# Reading an interface: a nanobody against the ferric uptake regulation protein

The target is the bacterial ferric uptake regulation protein.

Target sequence: MDYHQQLIENGLSATSSRVAIYKFVHEHNTGITAEEIYVLSQKKNLKISLATTYRVLAEFENRKLVKRAVLGKSNRGIYTPASNKINLNIINTKTGKSLPYDYDEKIEELLENLLKNIDEEVLNIEVNLYK

Starting nanobody: QVQLQESGGGLVQAGGSLRLSCAASGRTFSIYFMGWFRQAPGKEREFVAAVGPSAAFTYNADSVKGRFTISRDNAKNTVSLQMNSLKPEDTAVYYCAALVNDPFLGEFEQYWGQGTQVTVSS

A model of the two together, with the target as the first chain:
């Protein structure tokens, strides 16, 4: 919804390609691959090349607008919005899709206890469980 | 490294069916998104359908939804497009495509087969 302004505020011109790709990442906030974004753009008749899709996602990652997790053996990237501070995901390596794991207070407490043993400011926690 | 070869094109009457096949060669076929695009004379190449590394996830253009089904068989290294209820506007050259992500080589490319002609007569 306010993606145009978010791009401008982060030093990027809000081209149609950038807005579309950023929107796809936010609409699929549990994770999306560059290939899925490309296919969705083609399905909607947006003429965004695969190379442009990768380049724009790299720009977003460098500007901390998105986060990239690496899928196991394929080394394929999964992108999520950078606004997610703590992410626990089950990643299906056959499909490339991630499902957020609804963690409870026990898991949250474990993660907070981990942080107590780390004498650093931690900005983000990503836990990806590959099945 | 990816080699794509389409087959199964031909002439078919409107309302008929045709099955396209794409033989892919390469050591890591199972990790590619695969798809079909088509190009009618005088038009730009357009998306038809795609399937992710798992056969469970497919994507179709709205113009072919309900009529075309993409599938893959990783054991045979093939991607297929079942085309039903064919219309004259489906007449085009159909191209198999692979979306290659190779971080060793820094390659993020789409690769194309040579195409197979589908002609739907009224």

Every structure and every outcome below is computed, not measured in an experiment; residues are numbered sequentially along each chain.

## I31A and S54D

What happens if I31 in CDR1 becomes A and S54 in CDR2 becomes D, compared with the reference, which is for now the starting design?

Result: the variant is expected to make little difference, so the reference stays. I31 has a backbone H-bond to the target's R76, and A31 keeps only a slight touch there. S54 grazes the target's T95, and D54 has no steady contact. Probably neither side chain was contributing much.

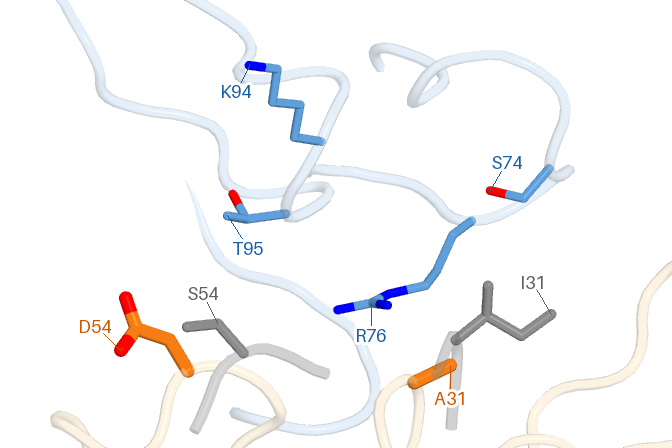
Close-up of I31A and S54D, with the old side chains in gray, the new ones in orange and the target's S74, R76, K94 and T95 in blue. Throughout, dashed lines are the polar contacts of just the one model drawn; the discussion ignores those that don't recur across predictions.

## F33L and L99V

Can two greasy residues be traded for other greasy ones, F33 in CDR1 for L and L99 in CDR3 for V?

Result: this variant is expected to hurt badly, and the reference stays. F33 packs against the target's E35 and E36, while L99 packs against its Y38 and L50. With both changed, the model finds no binding pose it trusts. Lost bulk is a likely reason, though the two changes can't be separated.

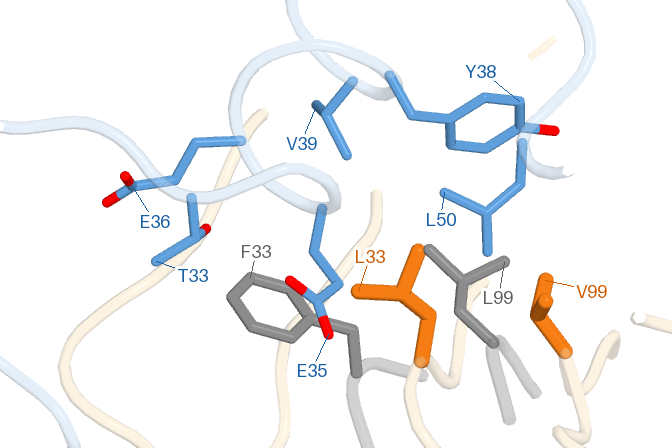
Close-up of F33L and L99V beside the target's T33, E35, E36, Y38, V39 and L50.

## Q110E

Q and E are nearly the same size. Does Q110, late in CDR3, tolerate the swap?

Result: it is expected to hurt badly, and the reference is unchanged. Q110 H-bonds to the target's Y38 and packs on it; E110 leaves the model without a dependable pose. As this is the only change and size barely differs, the added negative charge is the likely culprit.

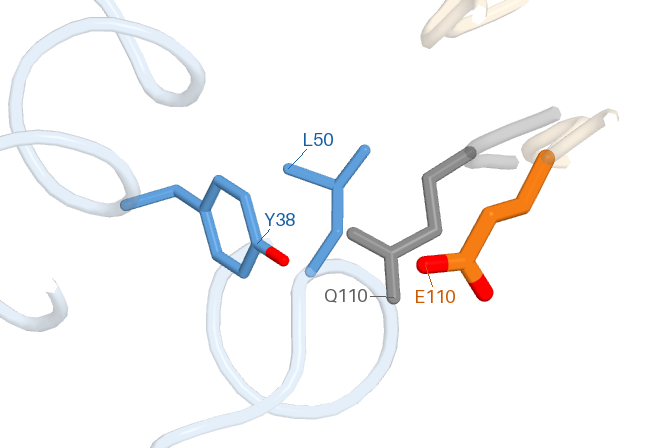
Close-up of Q110E beside the target's Y38 and L50.

## L99R

The target has acidic residues, E35 and E36, close to L99. Would a positive charge at this CDR3 position exploit them?

Result: no, the change is expected to hurt badly, and the reference stays. L99 sits against the target's Y38 and L50, and with R99 the predicted pose becomes unreliable. A charged side chain probably suits that largely greasy contact poorly.

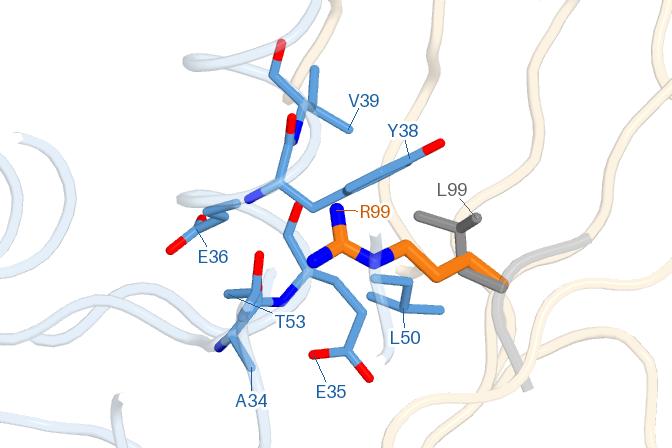
Close-up of L99R, laid onto the earlier design's pose, near the target's A34, E35, E36, Y38, V39, L50 and T53.

## L99T and P103T

What if two CDR3 positions, L99 and P103, both take the small, polar T?

Result: the variant is expected to hurt badly, so nothing is carried forward. L99 loses its established packing on the target's Y38 and L50, P103 its packing on N75, and no credible pose replaces them. T is smaller and more polar than L, which may matter at 99, but the share of each change is unknown.

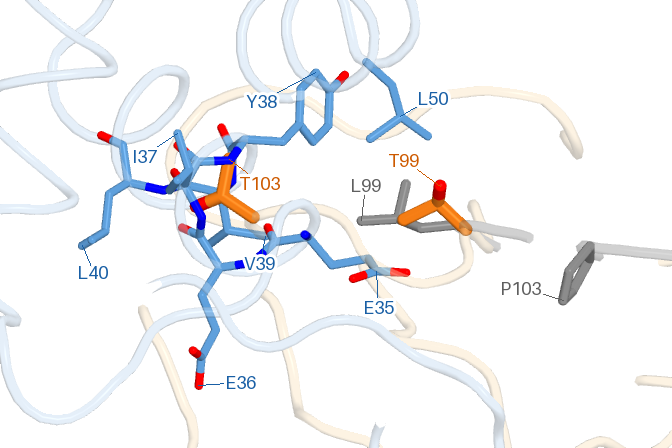
Close-up of L99T and P103T, laid onto the earlier design's pose, with the target's E35, E36, I37, Y38, V39, L40 and L50.

## F33H and E109L

H is also aromatic. Can it stand in for F33 in CDR1, while E109 in CDR3 becomes L?

Result: this pair is expected to hurt badly, and the reference stays. F33 packs on the target's E35 and E36; E109 only brushes its L50. The model can't place the variant with confidence. H is smaller and more polar than F, a possible reason, but E109L may share the blame.

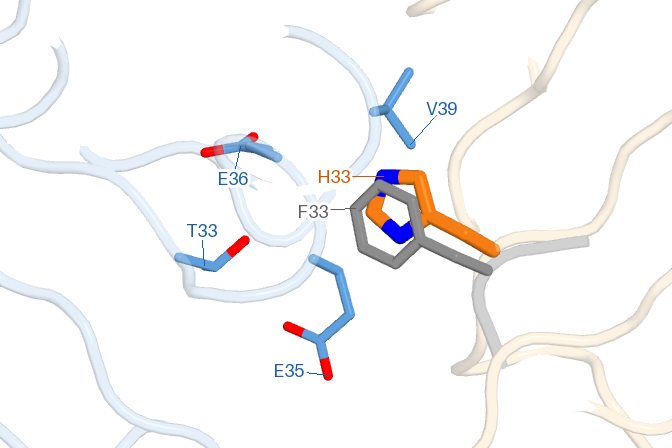
Close-up of F33H beside the target's T33, E35, E36 and V39.

## N101T and F104L

In CDR3, what do N101 to T and F104 to L do together?

Result: the variant is expected to help, and it becomes the new reference with both changes. N101 has only light contact with the target's E35 and Y54. T101 H-bonds to E35 and R76, adds a backbone H-bond to R76, and packs on E35, L50 and Y54. F104 has no steady contact, whereas L104 packs on N75. Nearby, F33 gains packing on V39. T offers both a hydroxyl and a methyl group, which may suit this mixed site, but the gain belongs to the pair.

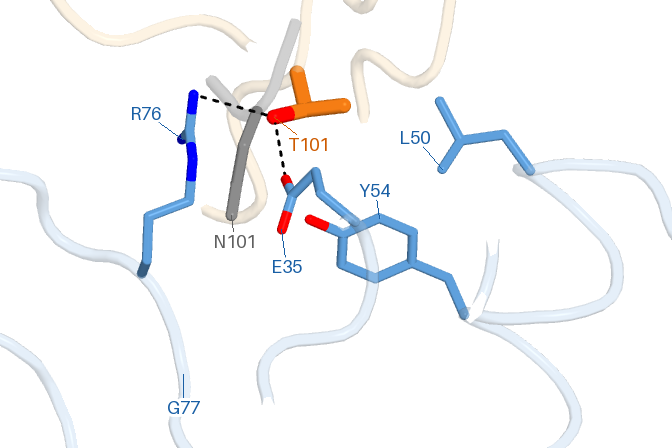
Close-up of N101T with the target's E35, L50, Y54, R76 and G77.

## P103A and E107G

Still in CDR3, does it pay to replace P103 with A and E107 with G?

Result: yes, this is expected to help, and both changes join the reference. P103 only skims the target's Y54, N75 and R76. A103 packs on R68, with backbone H-bonds to R68 and N75. E107 has no steady contact, while G107 forms a backbone H-bond to Y54. F33 trades packing on V39 for R76, F37 packs on Y38, T101 gains a backbone H-bond to E35, and Q110 stops packing on Y38. Relieving proline's backbone restriction may help, though the two changes aren't separated.

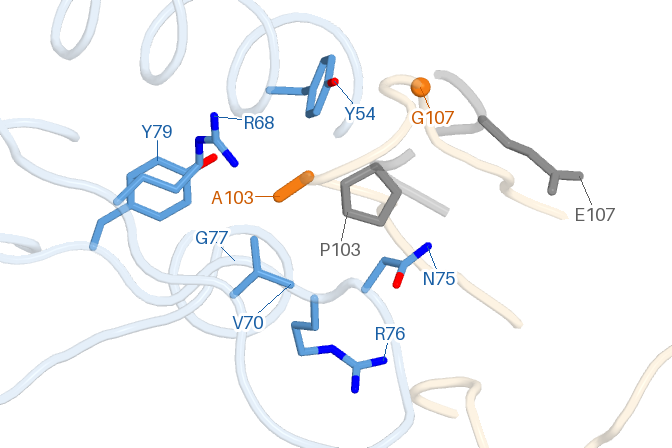
Close-up of P103A and E107G, with the old binder laid onto the new pose, near the target's Y54, R68, V70, N75, R76, G77 and Y79.

## L105R and Q110Y

Could CDR3 gain from a charge at L105 and an aromatic ring at Q110?

Result: the variant is expected to hurt badly, and the reference stays. L105 lightly touches the target's N75, and Q110 H-bonds to Y38 and packs on L50. In the variant, R105 forms salt bridges with the target's E108 and E112, while Y110 H-bonds to the backbone of V70 and packs on L71. The whole pose has shifted, so new salt bridges evidently don't make up for the old arrangement in the prediction.

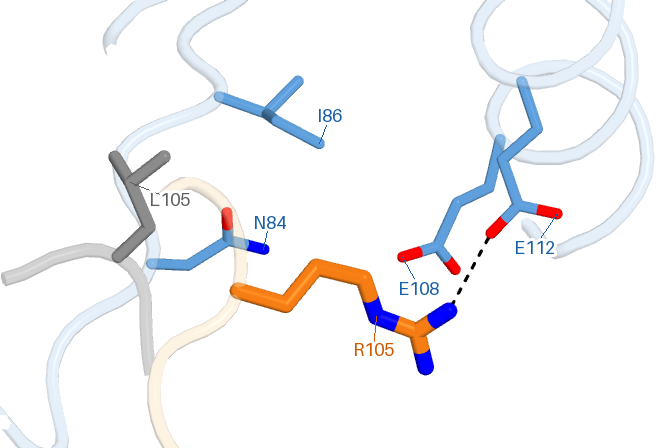
Close-up of L105R, with the old binder laid onto the new pose, near the target's N84, I86, E108 and E112.

## T101N and A103P

What if positions 101 and 103 return to their starting residues, while L104 and G107 remain?

Result: this is expected to hurt badly, and the reference keeps T101 and A103. T101 H-bonds to the target's E35 and packs on A34, E35 and Y54; A103 packs on R68 and has backbone H-bonds to R68 and N75. The variant yields no convincing pose. Proline's restricted backbone may be part of the problem, but T101N could be too.

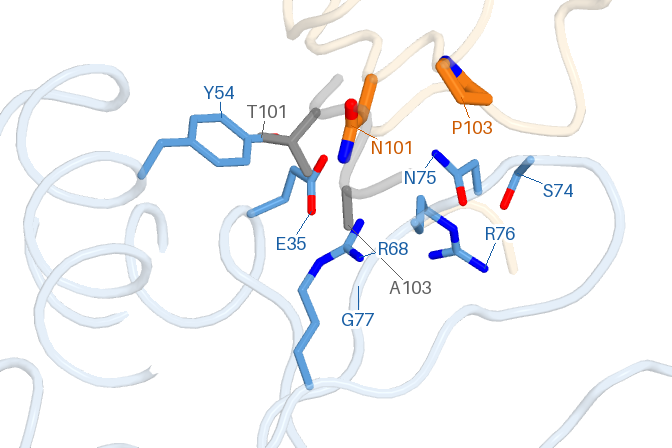
Close-up of T101N and A103P beside the target's E35, Y54, R68, S74, N75, R76 and G77.

## V100S and T101S

S keeps the hydroxyl of T but drops its methyl. Is that enough at 101, with V100 also changed to S?

Result: the variant is expected to hurt, though not drastically, and the reference stays. S101 keeps the side-chain and backbone H-bonds to the target's E35 but loses the packing on A34, E35 and Y54. Position 100 touches E35 and R76 lightly before and after. F33 also loses packing on R76, and L99 on E35. The missing methyl is a plausible reason.

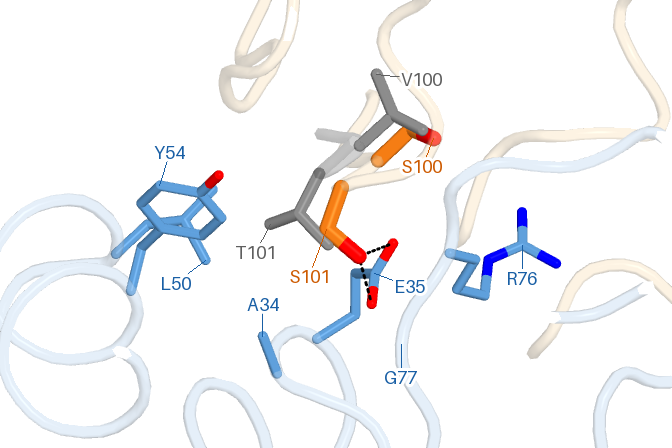
Close-up of V100S and T101S with the target's A34, E35, L50, Y54, R76 and G77.

## A103G and F108H

Can CDR3 go smaller still at A103, and more polar at F108?

Result: it is expected to hurt badly, and neither change is kept. A103's packing on the target's R68 and its backbone H-bonds to R68 and N75 fade to light touches. F108 packs on L50, A51 and Y54; H108 keeps only Y54. L99 also loses L50, T101 its backbone H-bond to E35, and D102 its packing on N75. Smaller, less greasy side chains probably fill this surface less well.

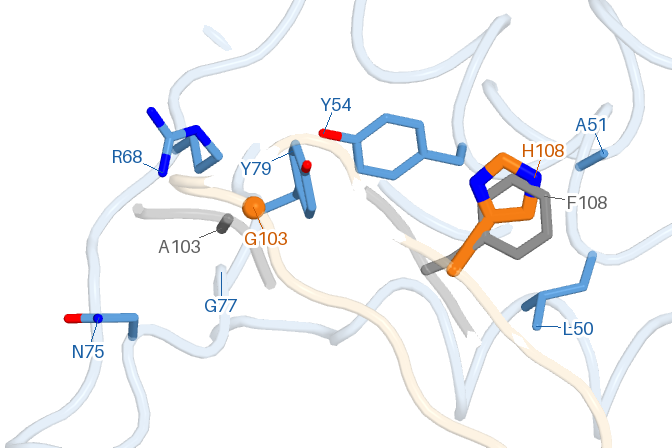
Close-up of A103G and F108H near the target's L50, A51, Y54, R68, N75, G77 and Y79.

## D102L and L104I

Would more grease at D102, and a branched side chain at L104, improve CDR3?

Result: the pair is expected to hurt badly, so the reference stands. D102 H-bonds to the target's N75 and packs on it, while L102 just grazes it. I104 still packs on N75 and adds V70, and A103 shifts its packing from R68 to R76. L's side chain can't H-bond, which may explain much of the loss.

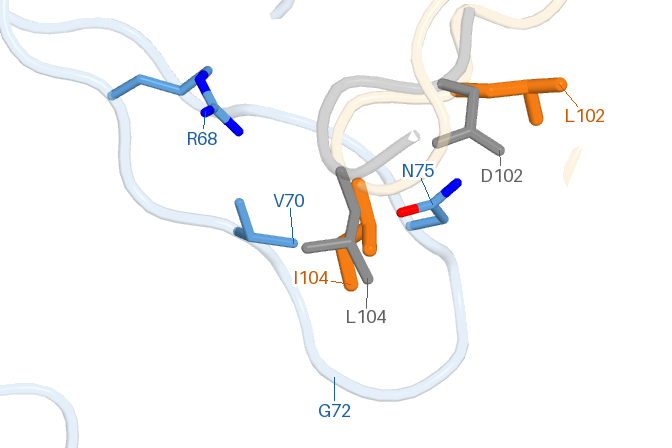
Close-up of D102L and L104I beside the target's R68, V70, G72 and N75.

## F33I and A103P

Does I do better at 33 in CDR1, when A103 in CDR3 also returns to P?

Result: this variant is expected to hurt badly, and the reference is unchanged. F33 packs on the target's E35, E36 and R76, and A103 holds R68 and N75 as before. With both changed, no pose is reliable. I lacks an aromatic ring, which may count against it, but A103P clouds the reading.

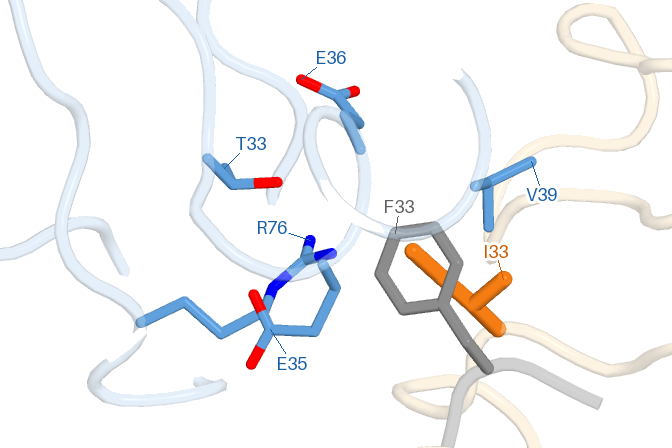
Close-up of F33I with the target's T33, E35, E36, V39 and R76.

## Y59L

In CDR2, what does Y59 lose or gain by becoming L?

Result: the change is expected to help, and L59 enters the reference. Y59 packs on the target's V39 and L40; L59 keeps both and adds K43. Neighboring F57 moves its packing from K97 to E36 and V39. An aliphatic side chain probably suits V39 and L40 well, and here the gain does belong to a single change.

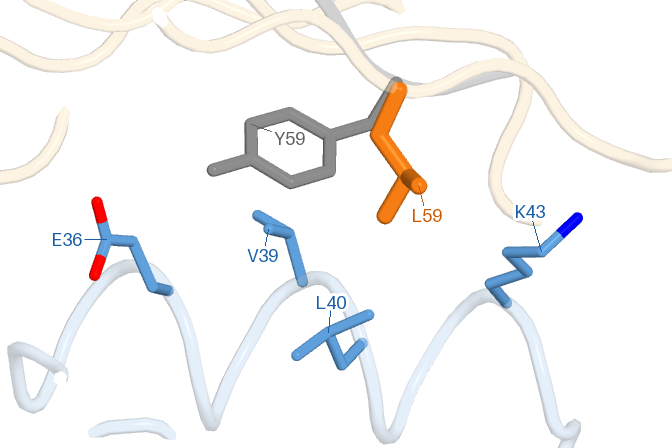
Close-up of Y59L beside the target's E36, V39, L40 and K43.

## F33S and F57I

How much do the aromatic rings matter at F33 in CDR1 and F57 in CDR2?

Result: replacing both is expected to hurt badly, and the reference stays. F33 packs on the target's E35, E36 and R76, and F57 on its E36 and V39. Without them the model commits to no pose. Lost aromatic surface is a fair guess, shared between the two positions.

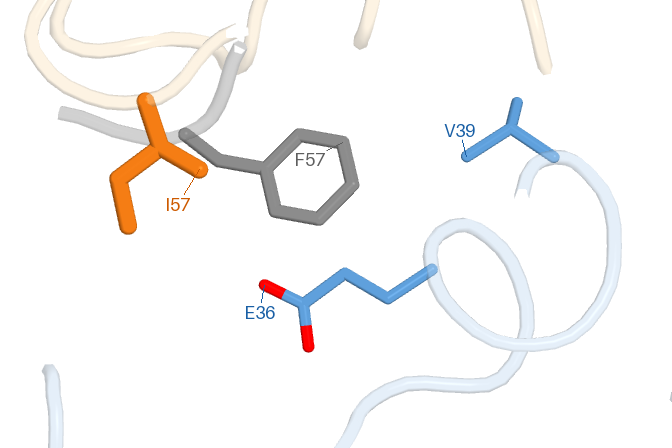
Close-up of F57I, laid onto the earlier design's pose, near the target's E36 and V39.

## The best design

The best design carries N101T, F104L, P103A, E107G and Y59L, and is predicted to be far better than the start.

Final nanobody: QVQLQESGGGLVQAGGSLRLSCAASGRTFSIYFMGWFRQAPGKEREFVAAVGPSAAFTLNADSVKGRFTISRDNAKNTVSLQMNSLKPEDTAVYYCAALVTDALLGGFEQYWGQGTQVTVSS

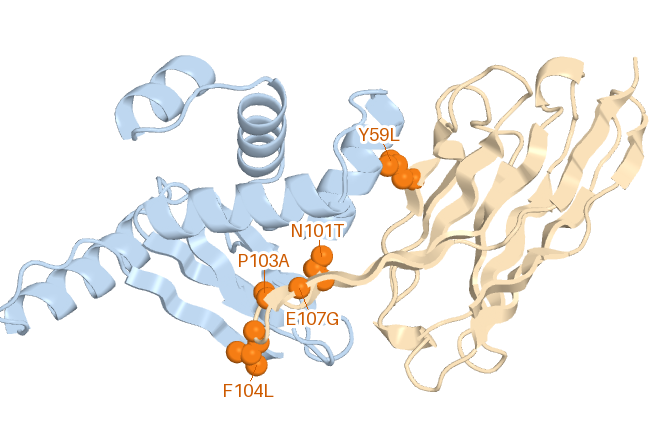
The whole final complex, with the target in pale blue, the binder in pale orange and the side chains that differ from the start as orange spheres.

## What this target wants from a binder

The predictions favor a greasy, well-filled contact edged with a few precise polar ones. Position 99 wants L against the target's Y38 and L50: R alone is expected to hurt badly, and V and T fail in company. Position 33 appears to want F, since L, H, I and S all do badly, though never alone. F57 and F108 also look worth keeping, with the same caution. At 59, L is favored over Y on its own evidence, packing on V39, L40 and K43.

Among the polar positions, 110 wants a neutral Q near Y38; E alone is expected to hurt badly. T101 seems to suit E35 by combining H-bonds with packing, and D102 pairs with N75. A103 looks better than P or G beside R68 and N75, but those comparisons always include a second change. D62 forms a salt bridge with K43 that no variant tests.

What to avoid, then, is charge at 99 or 110 and, more tentatively, P at 103 or smaller side chains where F33 and L99 pack. New salt bridges are no safe substitute if they come with a shifted pose.